Nanobody edits against small ribosomal subunit protein bS6

The target is small ribosomal subunit protein bS6 from Chloroflexota: MVAQRVRDYEMVIILSPEATEDELTGILDRVDGWITERGGEIKERDIWGLKRFAYPIKKFMEGNYSLTTFKIDVGMAQDLDRYLKSSEDILRALVVKL

The starting nanobody, numbered sequentially along its chain: QVQLVESGGGLVQAGGSLRLSCAASGSTFRILMAGWYRQAPGKERELVAAILLSVFQDYADSVKGRFTISRDNAKNTVYLQMNSLKPEDTAVYYCNFLVRIYEGGSRVLGFYWGKGTPVTVSS

Predicted complex (target, then binder):
């Protein structure tokens, strides 16, 4: 296995619309820590804030959106995806390789 | 600054197809999220389709299976392919971009709307 294939990624994390600023920061810091503990590097974090998308049927839900740009090994990015999906305090996450 | 220009609207018979384009120009930027909205006379503007980054898209139920949103990052353009058009799809269609702008060492987020492109579907 080639463990040294570091790539650039972006992730969007959607958190509860009812979360406080401290809760949002705490969750995002936990995810950043997960990445850095595995040799990744956080490049940027953009907080988009509370977003609401109204549909006749709810497909894009209201929530606190953020975008993080980072580097991590390709194998760890798959582990990150599983970690995010198992996290009950994260409503939705999307990880995209750049 | 970023400018959005929609194109591809017009008059079409029911059952026909149109492809709308929304081209962005201006400062150095990245498109983070894009959406197509429509507004029929006397109604509120409604979200029809949206795309987040390049991988997650969703649609209003009324157009699901008939409309497809896509993007071409090389051209900074977002498309709405509209198939099996119905008279109920008659509206002015607007695009909206959330972008990250890189300008003079600064990074900012911006929301931009197009001017709209009318679509009329006749019986």
């Amino acid at each position: 296995m080639v463990a040294q294939r570091v790539r650039d990624y972006e992730m969007v994390i959607i958190l509860s619309p009812e979360a406080t600023e401290d809760e949002l920061t705490g969750i995002l810091d936990r995810v950043d820590g997960w990445i850095t503990e595995r040799g990744g590097e956080i490049k940027e974090r953009d907080i988009w804030g509370l977003k609401r998308f109204a549909y006749p049927i709810k497909k894009f839900m209201e929530g606190n959106y953020s975008l993080t740009t980072f580097k991590i090994d390709v194998g760890m990015a798959q582990d990150l995806d599983r970690y995010l999906k198992s996290s009950e305090d994260i409503l939705r996450a999307l990880v995209v390789k750049l | 600054q970023v400018q959005l220009v929609e194109s591809g609207g017009g008059l079409v018979q029911a059952g026909g197809s149109l492809r709308l384009s929304c081209a962005a120009s201006g400062s150095t930027f990245r498109i983070l999220m894009a959406g197509w909205y429509r507004q029929a006379p006397g109604k509120e503007r409604e979200l029809v389709a949206a795309i987040l980054l390049s991988v997650f898209q969703d649609y209003a139920d009324s157009v699901k299976g008939r409309f497809t949103i896509s993007r071409d990052n090389a051209k900074n353009t977002v498309y709405l392919q509209m198939n099996s058009l119905k008279p109920e799809d008659t509206a002015v269609y607007y695009c909206n971009f959330l972008v990250r702008i890189y300008e003079g060492g600064s990074r900012v987020l911006g929301f931009y709307w197009g001017k709209g492109t009318p679509v009329t579907v006749s019986s």

Every structure and binding outcome below comes from computation, and none has been measured.

The predicted outcome of I101V is no real change in binding to the target. Neither isoleucine nor the smaller valine keeps up a contact with the target from this CDR3 position, which probably explains the indifference. The starting design remains the baseline, the best design so far and the one on which each mutant is built.

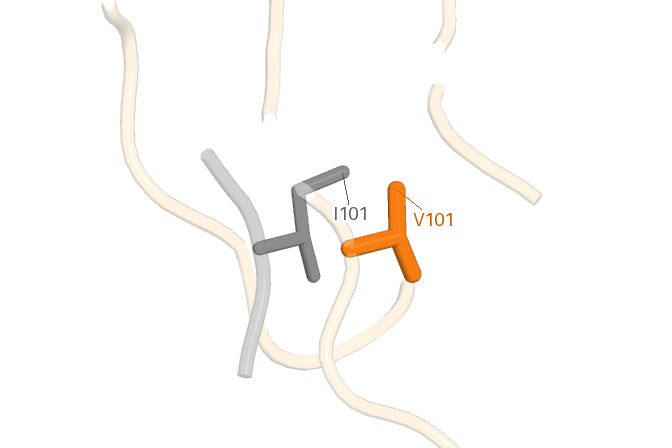
I101V, with the old side chain in gray and the new in orange; target residues, blue in the close-ups, are too distant to appear here. Throughout, dashed lines are the polar contacts of just the one model drawn; the text follows the consensus of the predictions, so the two can differ.

If L32W is introduced into the binder, binding is expected to weaken. L32, in CDR1, rests against target W48, an aromatic residue on a strand. With tryptophan in its place, the binder cannot be positioned reliably. The indole may be too bulky for the space beside W48, but there are no dependable new contacts to confirm that. L32 stays.

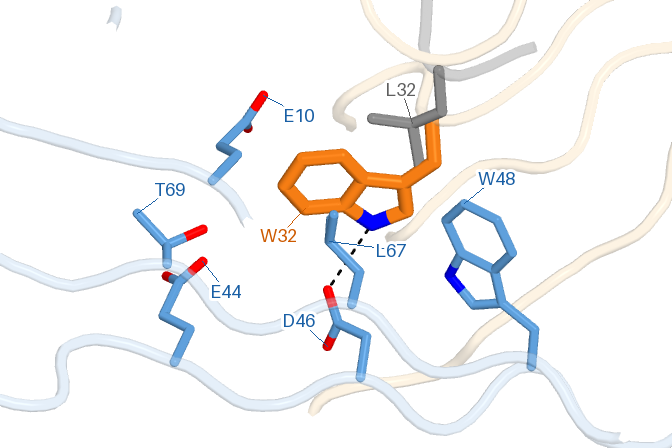
L32W, with target E10, E44, D46, W48, L67 and T69.

As long as M33I and L98F are included, the binder is predicted to outbind the baseline. In CDR1, M33 lies against target F53 and Y65, whereas I33 meets W48 and F53. In CDR3, F98 keeps the leucine's contact with target W48 and also reaches K51. Binder R107 gains a salt bridge to target D46. Fuller hydrophobic packing around W48 is a plausible cause, although neither edit can be credited alone. Both enter the baseline.

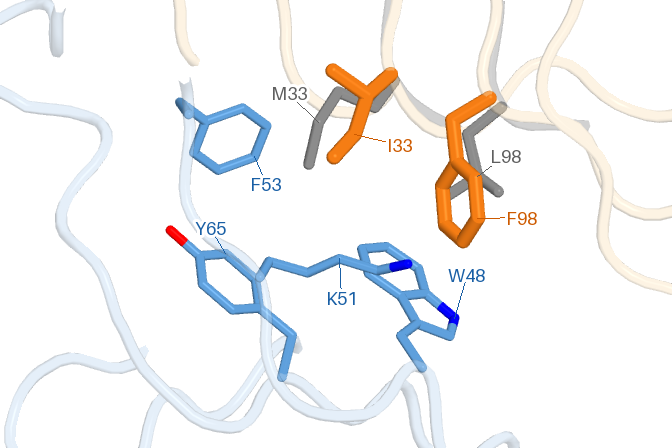
M33I and L98F, with target W48, K51, F53 and Y65.

This mutant carries R100K and F111D, both in CDR3, and outperforms the baseline in modelled binding. R100 forms a salt bridge with target D46, while K100 pairs with both E44 and D46. F111 has no lasting contact, but D111 forms a salt bridge with target K51. Each new side chain faces an opposite charge, which may account for their joint gain. Both edits are carried forward.

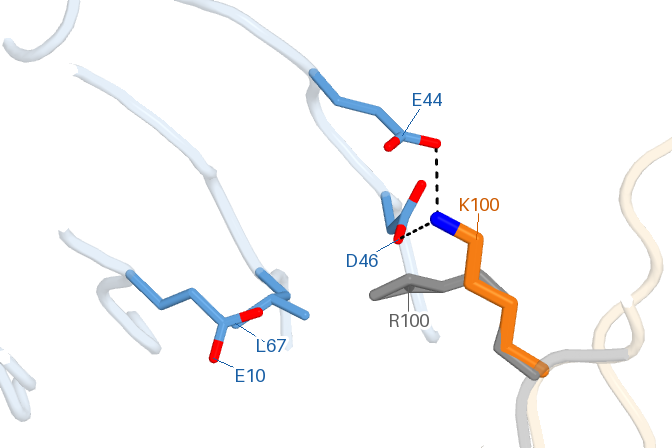
R100K, with target E10, E44, D46 and L67.

Here D58W is examined, and predicted binding is diminished by it. D58, in CDR2, sits against target I57, K59 and F60 and hydrogen-bonds to the backbone of K59. The tryptophan only grazes target K58. A large ring apparently cannot reproduce the close, polar fit of the short carboxylate, and the baseline keeps D58.

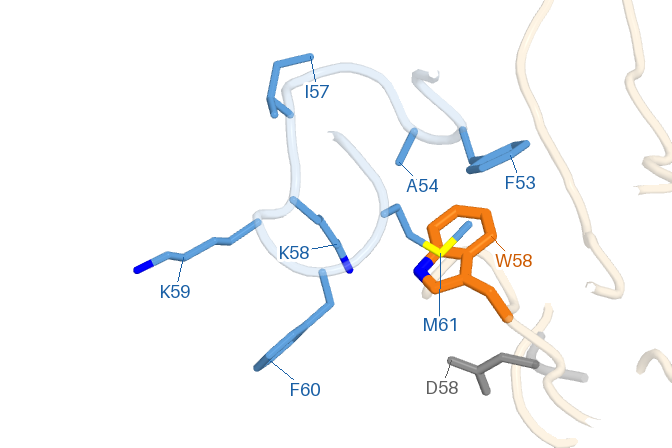
D58W, with target F53, A54 and I57 through M61.

The computed outcome of F56V is a loss of binding. The CDR2 phenylalanine touches target K59, F60, R92 and L94, while valine holds no stable contact, presumably because it is too short. Nearby, binder D58 loses its backbone hydrogen bond to target K59 and its packing with F60. Binder L53 gains contact with target V12, and binder Q57 a hydrogen bond to target R92, but these do not appear to compensate. F56 stays.

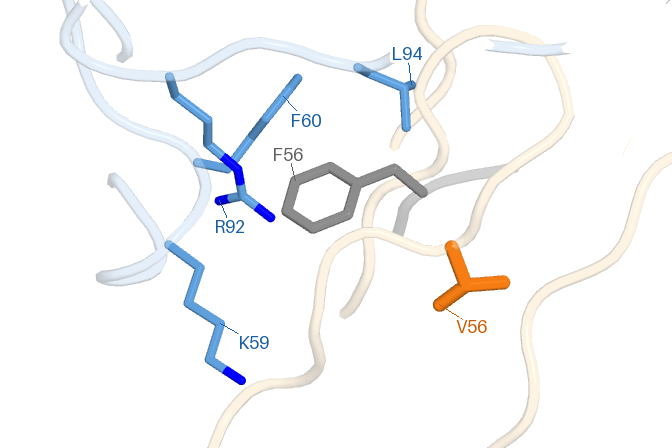
F56V, with target K59, F60, R92 and L94.

If L52S and L53T are introduced into CDR2, binding is predicted to weaken sharply. L52 nestles against target V12, W48 and F60, while L53 only brushes E10, V12, W48 and L67. The mutant has no reliable placement on the target. Small hydroxyl-bearing side chains probably suit this largely hydrophobic surface poorly, though the share of each edit is unknown. Neither is kept.

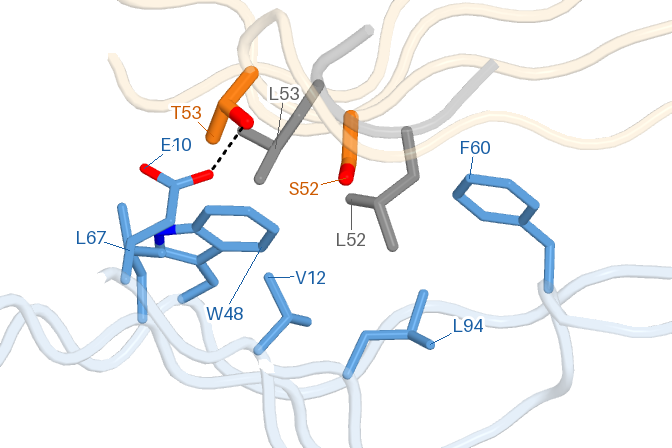
L52S and L53T, with target E10, V12, W48, F60, L67 and L94.

With L32P included, the binder is expected to underperform the baseline by a wide margin. Proline touches target W48, as leucine does. Elsewhere, binder L52 loses W48, while binder I33 gains target Y65 and binder L53 gains target V12 and V96. These changes do not explain so large a loss. Proline restricts the backbone and lacks an amide hydrogen, so it may strain CDR1. The edit is dropped.

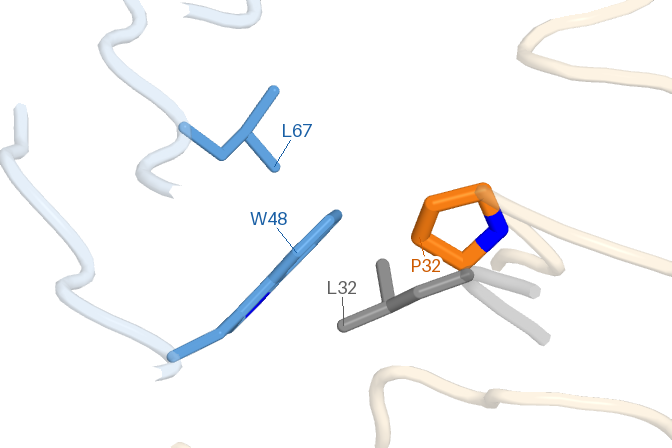
L32P, with target W48 and L67.

This mutant carries Q57R and F98Y, and falls far below the baseline in predicted binding. At CDR2 position 57, glutamine and arginine alike only skim target F60. Y98 retains the phenylalanine's packing with target W48 and K51 and adds a hydrogen bond to the W48 backbone. The contacts leave the loss unexplained, and show that an added hydrogen bond need not mean a better design. Q57 and F98 stay.

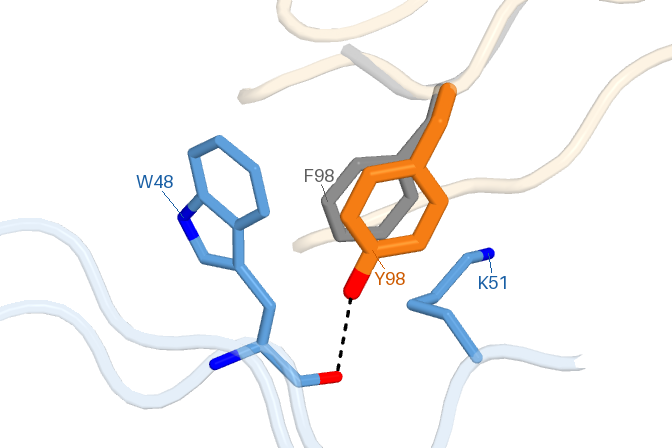
F98Y, with target W48 and K51.

Here L53F and K100I are examined together, and modelled binding is essentially unaffected. Where L53 makes only glancing contact, F53 lies against target V12, I14, R92, A93 and L94. I100 trades the lysine's salt bridges with target E44 and D46 for packing with W48. The binder also shifts: its R30, L32 and I33 gain target V96, Y65 and F53 respectively, while its L32 and I33 leave W48 and its L47 leaves target F53. Gains and losses may cancel. The baseline is unchanged.

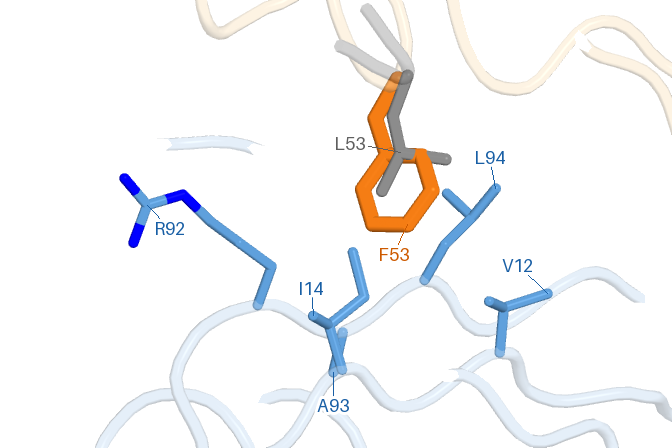
L53F, with the old binder laid onto the new pose and target V12, I14, R92, A93 and L94.

The predicted outcome of A50V with D58L, both in CDR2, is a loss of binding. Position 50 changes partner from target F60 to F53. L58 touches target M61, giving up the aspartate's contacts with I57, K59 and F60, including the backbone hydrogen bond that a leucine side chain cannot make. Binder L52 and F56 also lose target F60 and K59 respectively. Loosening from this stretch may outweigh new packing by binder I33, L53 and A60. Neither edit is retained.

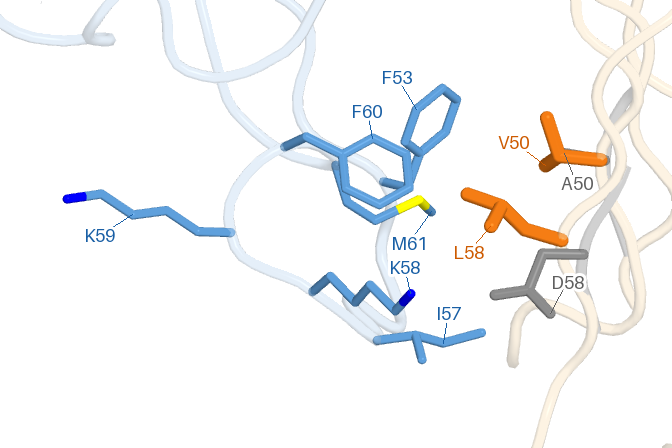
D58L and A50V, with target F53 and I57 through M61.

If L109N is introduced into the binder, binding is expected to improve. L109, in CDR3, leans on target W48, whereas asparagine hydrogen-bonds to nearby D46. Binder L32 and F98 already cover W48, so an amide that can donate to the acidic side chain may be more useful here than further hydrophobic contact. N109 joins the baseline.

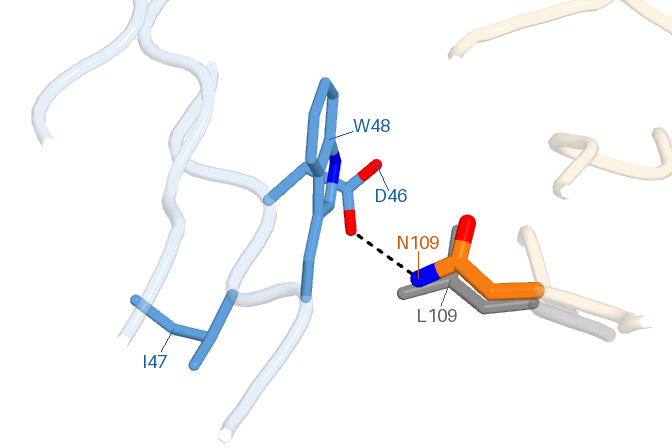
L109N, with target D46, I47 and W48.

As long as L32K and D111Y are included, the binder is predicted to trail the baseline badly. K32 still touches target W48 and adds a salt bridge to D46. D111 only brushes target K51 in this baseline, while Y111 lies against it and hydrogen-bonds to it. Binder N109 gains a hydrogen bond to the backbone of target I47, and binder L52 loses target L94. The mostly added contacts do not account for the result; partly burying a charge beside W48 is one possible cost. Both edits are dropped.

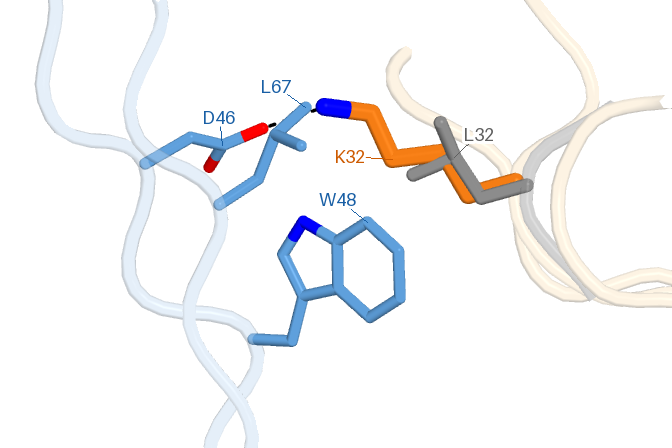
L32K, with target D46, W48 and L67.

This mutant carries L52F and D58K, and greatly underperforms the baseline in computed binding. L52 fits among target V12, W48, F60 and L94, and D58 holds I57, K59 and F60. No trustworthy arrangement emerges for the mutant complex. Phenylalanine might crowd the leucine's site, and lysine might be repelled by target K59, but the effects cannot be separated. The baseline stands.

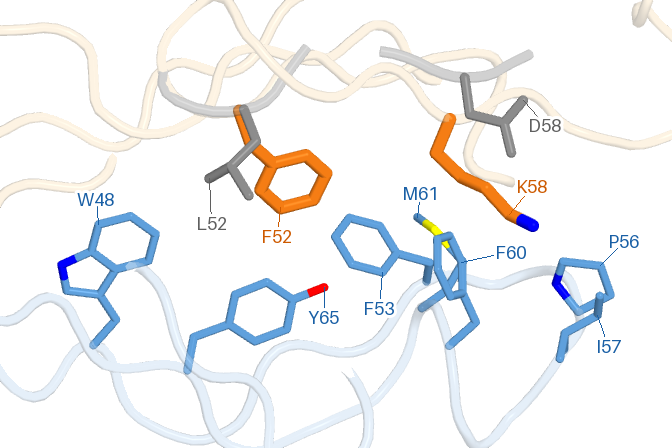
L52F and D58K, with target W48, F53, P56, I57, F60, M61 and Y65.

Here L52I is examined, and predicted binding is enhanced by it. Of the leucine's target partners, V12, W48, F60 and L94, isoleucine keeps only L94, and the binder settles differently. Its I33 gains target Y65 and its L53 gains V12 and L67, while its L47, A50 and F56 release target I57, F60 and K59 respectively. Isoleucine is equally large but branches closer to the backbone, so the benefit may come from reseating the binder as a whole. I52 is carried forward.

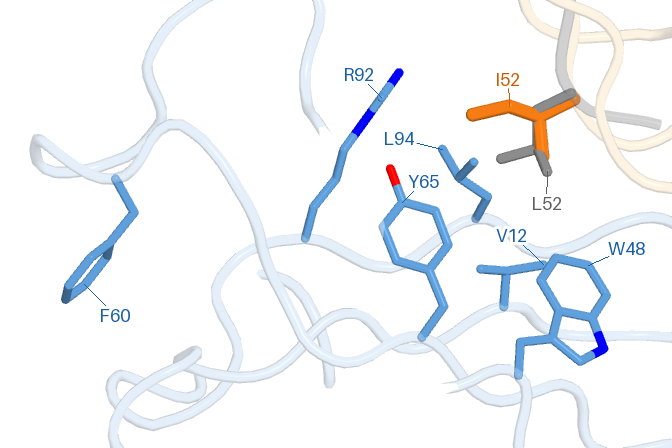
L52I, with target V12, W48, F60, Y65, R92 and L94.

The modelled outcome of Y59W is a loss of binding. At this CDR2 position, tyrosine and tryptophan both make only marginal contact with target loop residues A54 and Y55, so the contacts offer no explanation. Y59 stays.

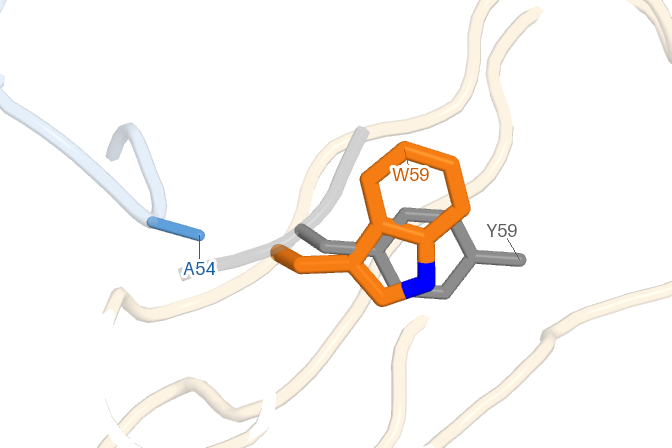
Y59W, with target A54.

If L53F is introduced on its own, binding is predicted to weaken severely. L53 now sits against target V12 and L67, and with phenylalanine the binder finds no convincing position. The same edit is tolerated alongside K100I in an earlier baseline, where the binder shifts, so room for the ring probably depends on the rest of the design. L53 stays.

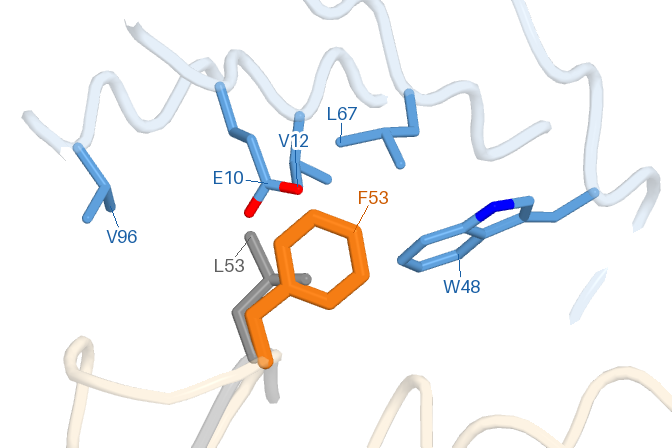
L53F, with target E10, V12, W48, L67 and V96.

With Q57T and K100R included, the binder is expected to track the baseline closely. Neither glutamine nor threonine at position 57 engages the target consistently. K100 pairs with target D46, and R100 with both E44 and D46, suggesting that either positive side chain serves this acidic patch. Neither edit is adopted.

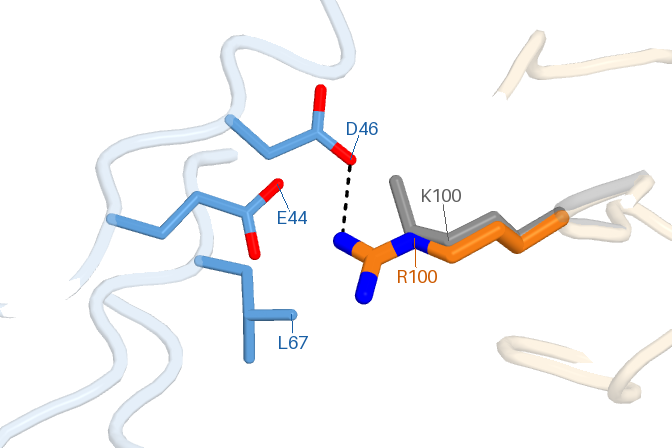
K100R, with target E44, D46 and L67.

The best design overall carries M33I, L52I, L98F, R100K, L109N and F111D. It is predicted to bind far better than the start, and its interface is modelled with confidence.

Its sequence is: QVQLVESGGGLVQAGGSLRLSCAASGSTFRILIAGWYRQAPGKERELVAAIILSVFQDYADSVKGRFTISRDNAKNTVYLQMNSLKPEDTAVYYCNFFVKIYEGGSRVNGDYWGKGTPVTVSS

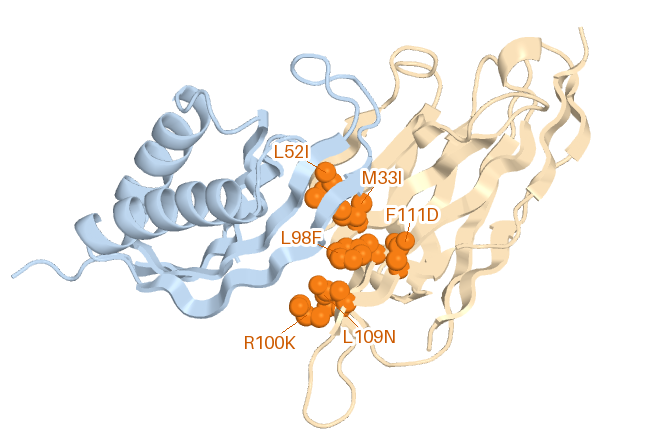
The whole final complex, with the target in pale blue, the binder in pale orange and side chains that differ from the start as orange spheres.

The predictions favor a binder that covers the target's strands with closely fitted hydrophobic side chains. Binder L32, I33 and F98 surround target W48, with I33 and F98 also reaching K51. In CDR2, I52 meets target L94, L53 meets V12 and L67, and the aromatic F56 spans L94 and V96. Framework L47 adds packing against target R52, F53 and A54.

Around this core, the predictions favor complementary polar groups. Binder R30, never varied, pairs with target E10. Lysine or arginine at binder position 100 and asparagine at 109 suit target D46, while binder D58 pairs with target R92 and rests against Y55. Binder D111 is retained, but its own contribution is uncertain because its salt bridge does not persist.

The predictions disfavor tryptophan or proline at binder position 32, valine at 56, tryptophan at 58 or 59, and phenylalanine at 53 in the final design. Small polar residues at 52 and 53, phenylalanine at 52, lysine at 32, leucine or lysine at 58 and tyrosine at 98 are also suspect, though they are seen only in paired edits. Fit appears to matter more than added bulk or extra polar contacts.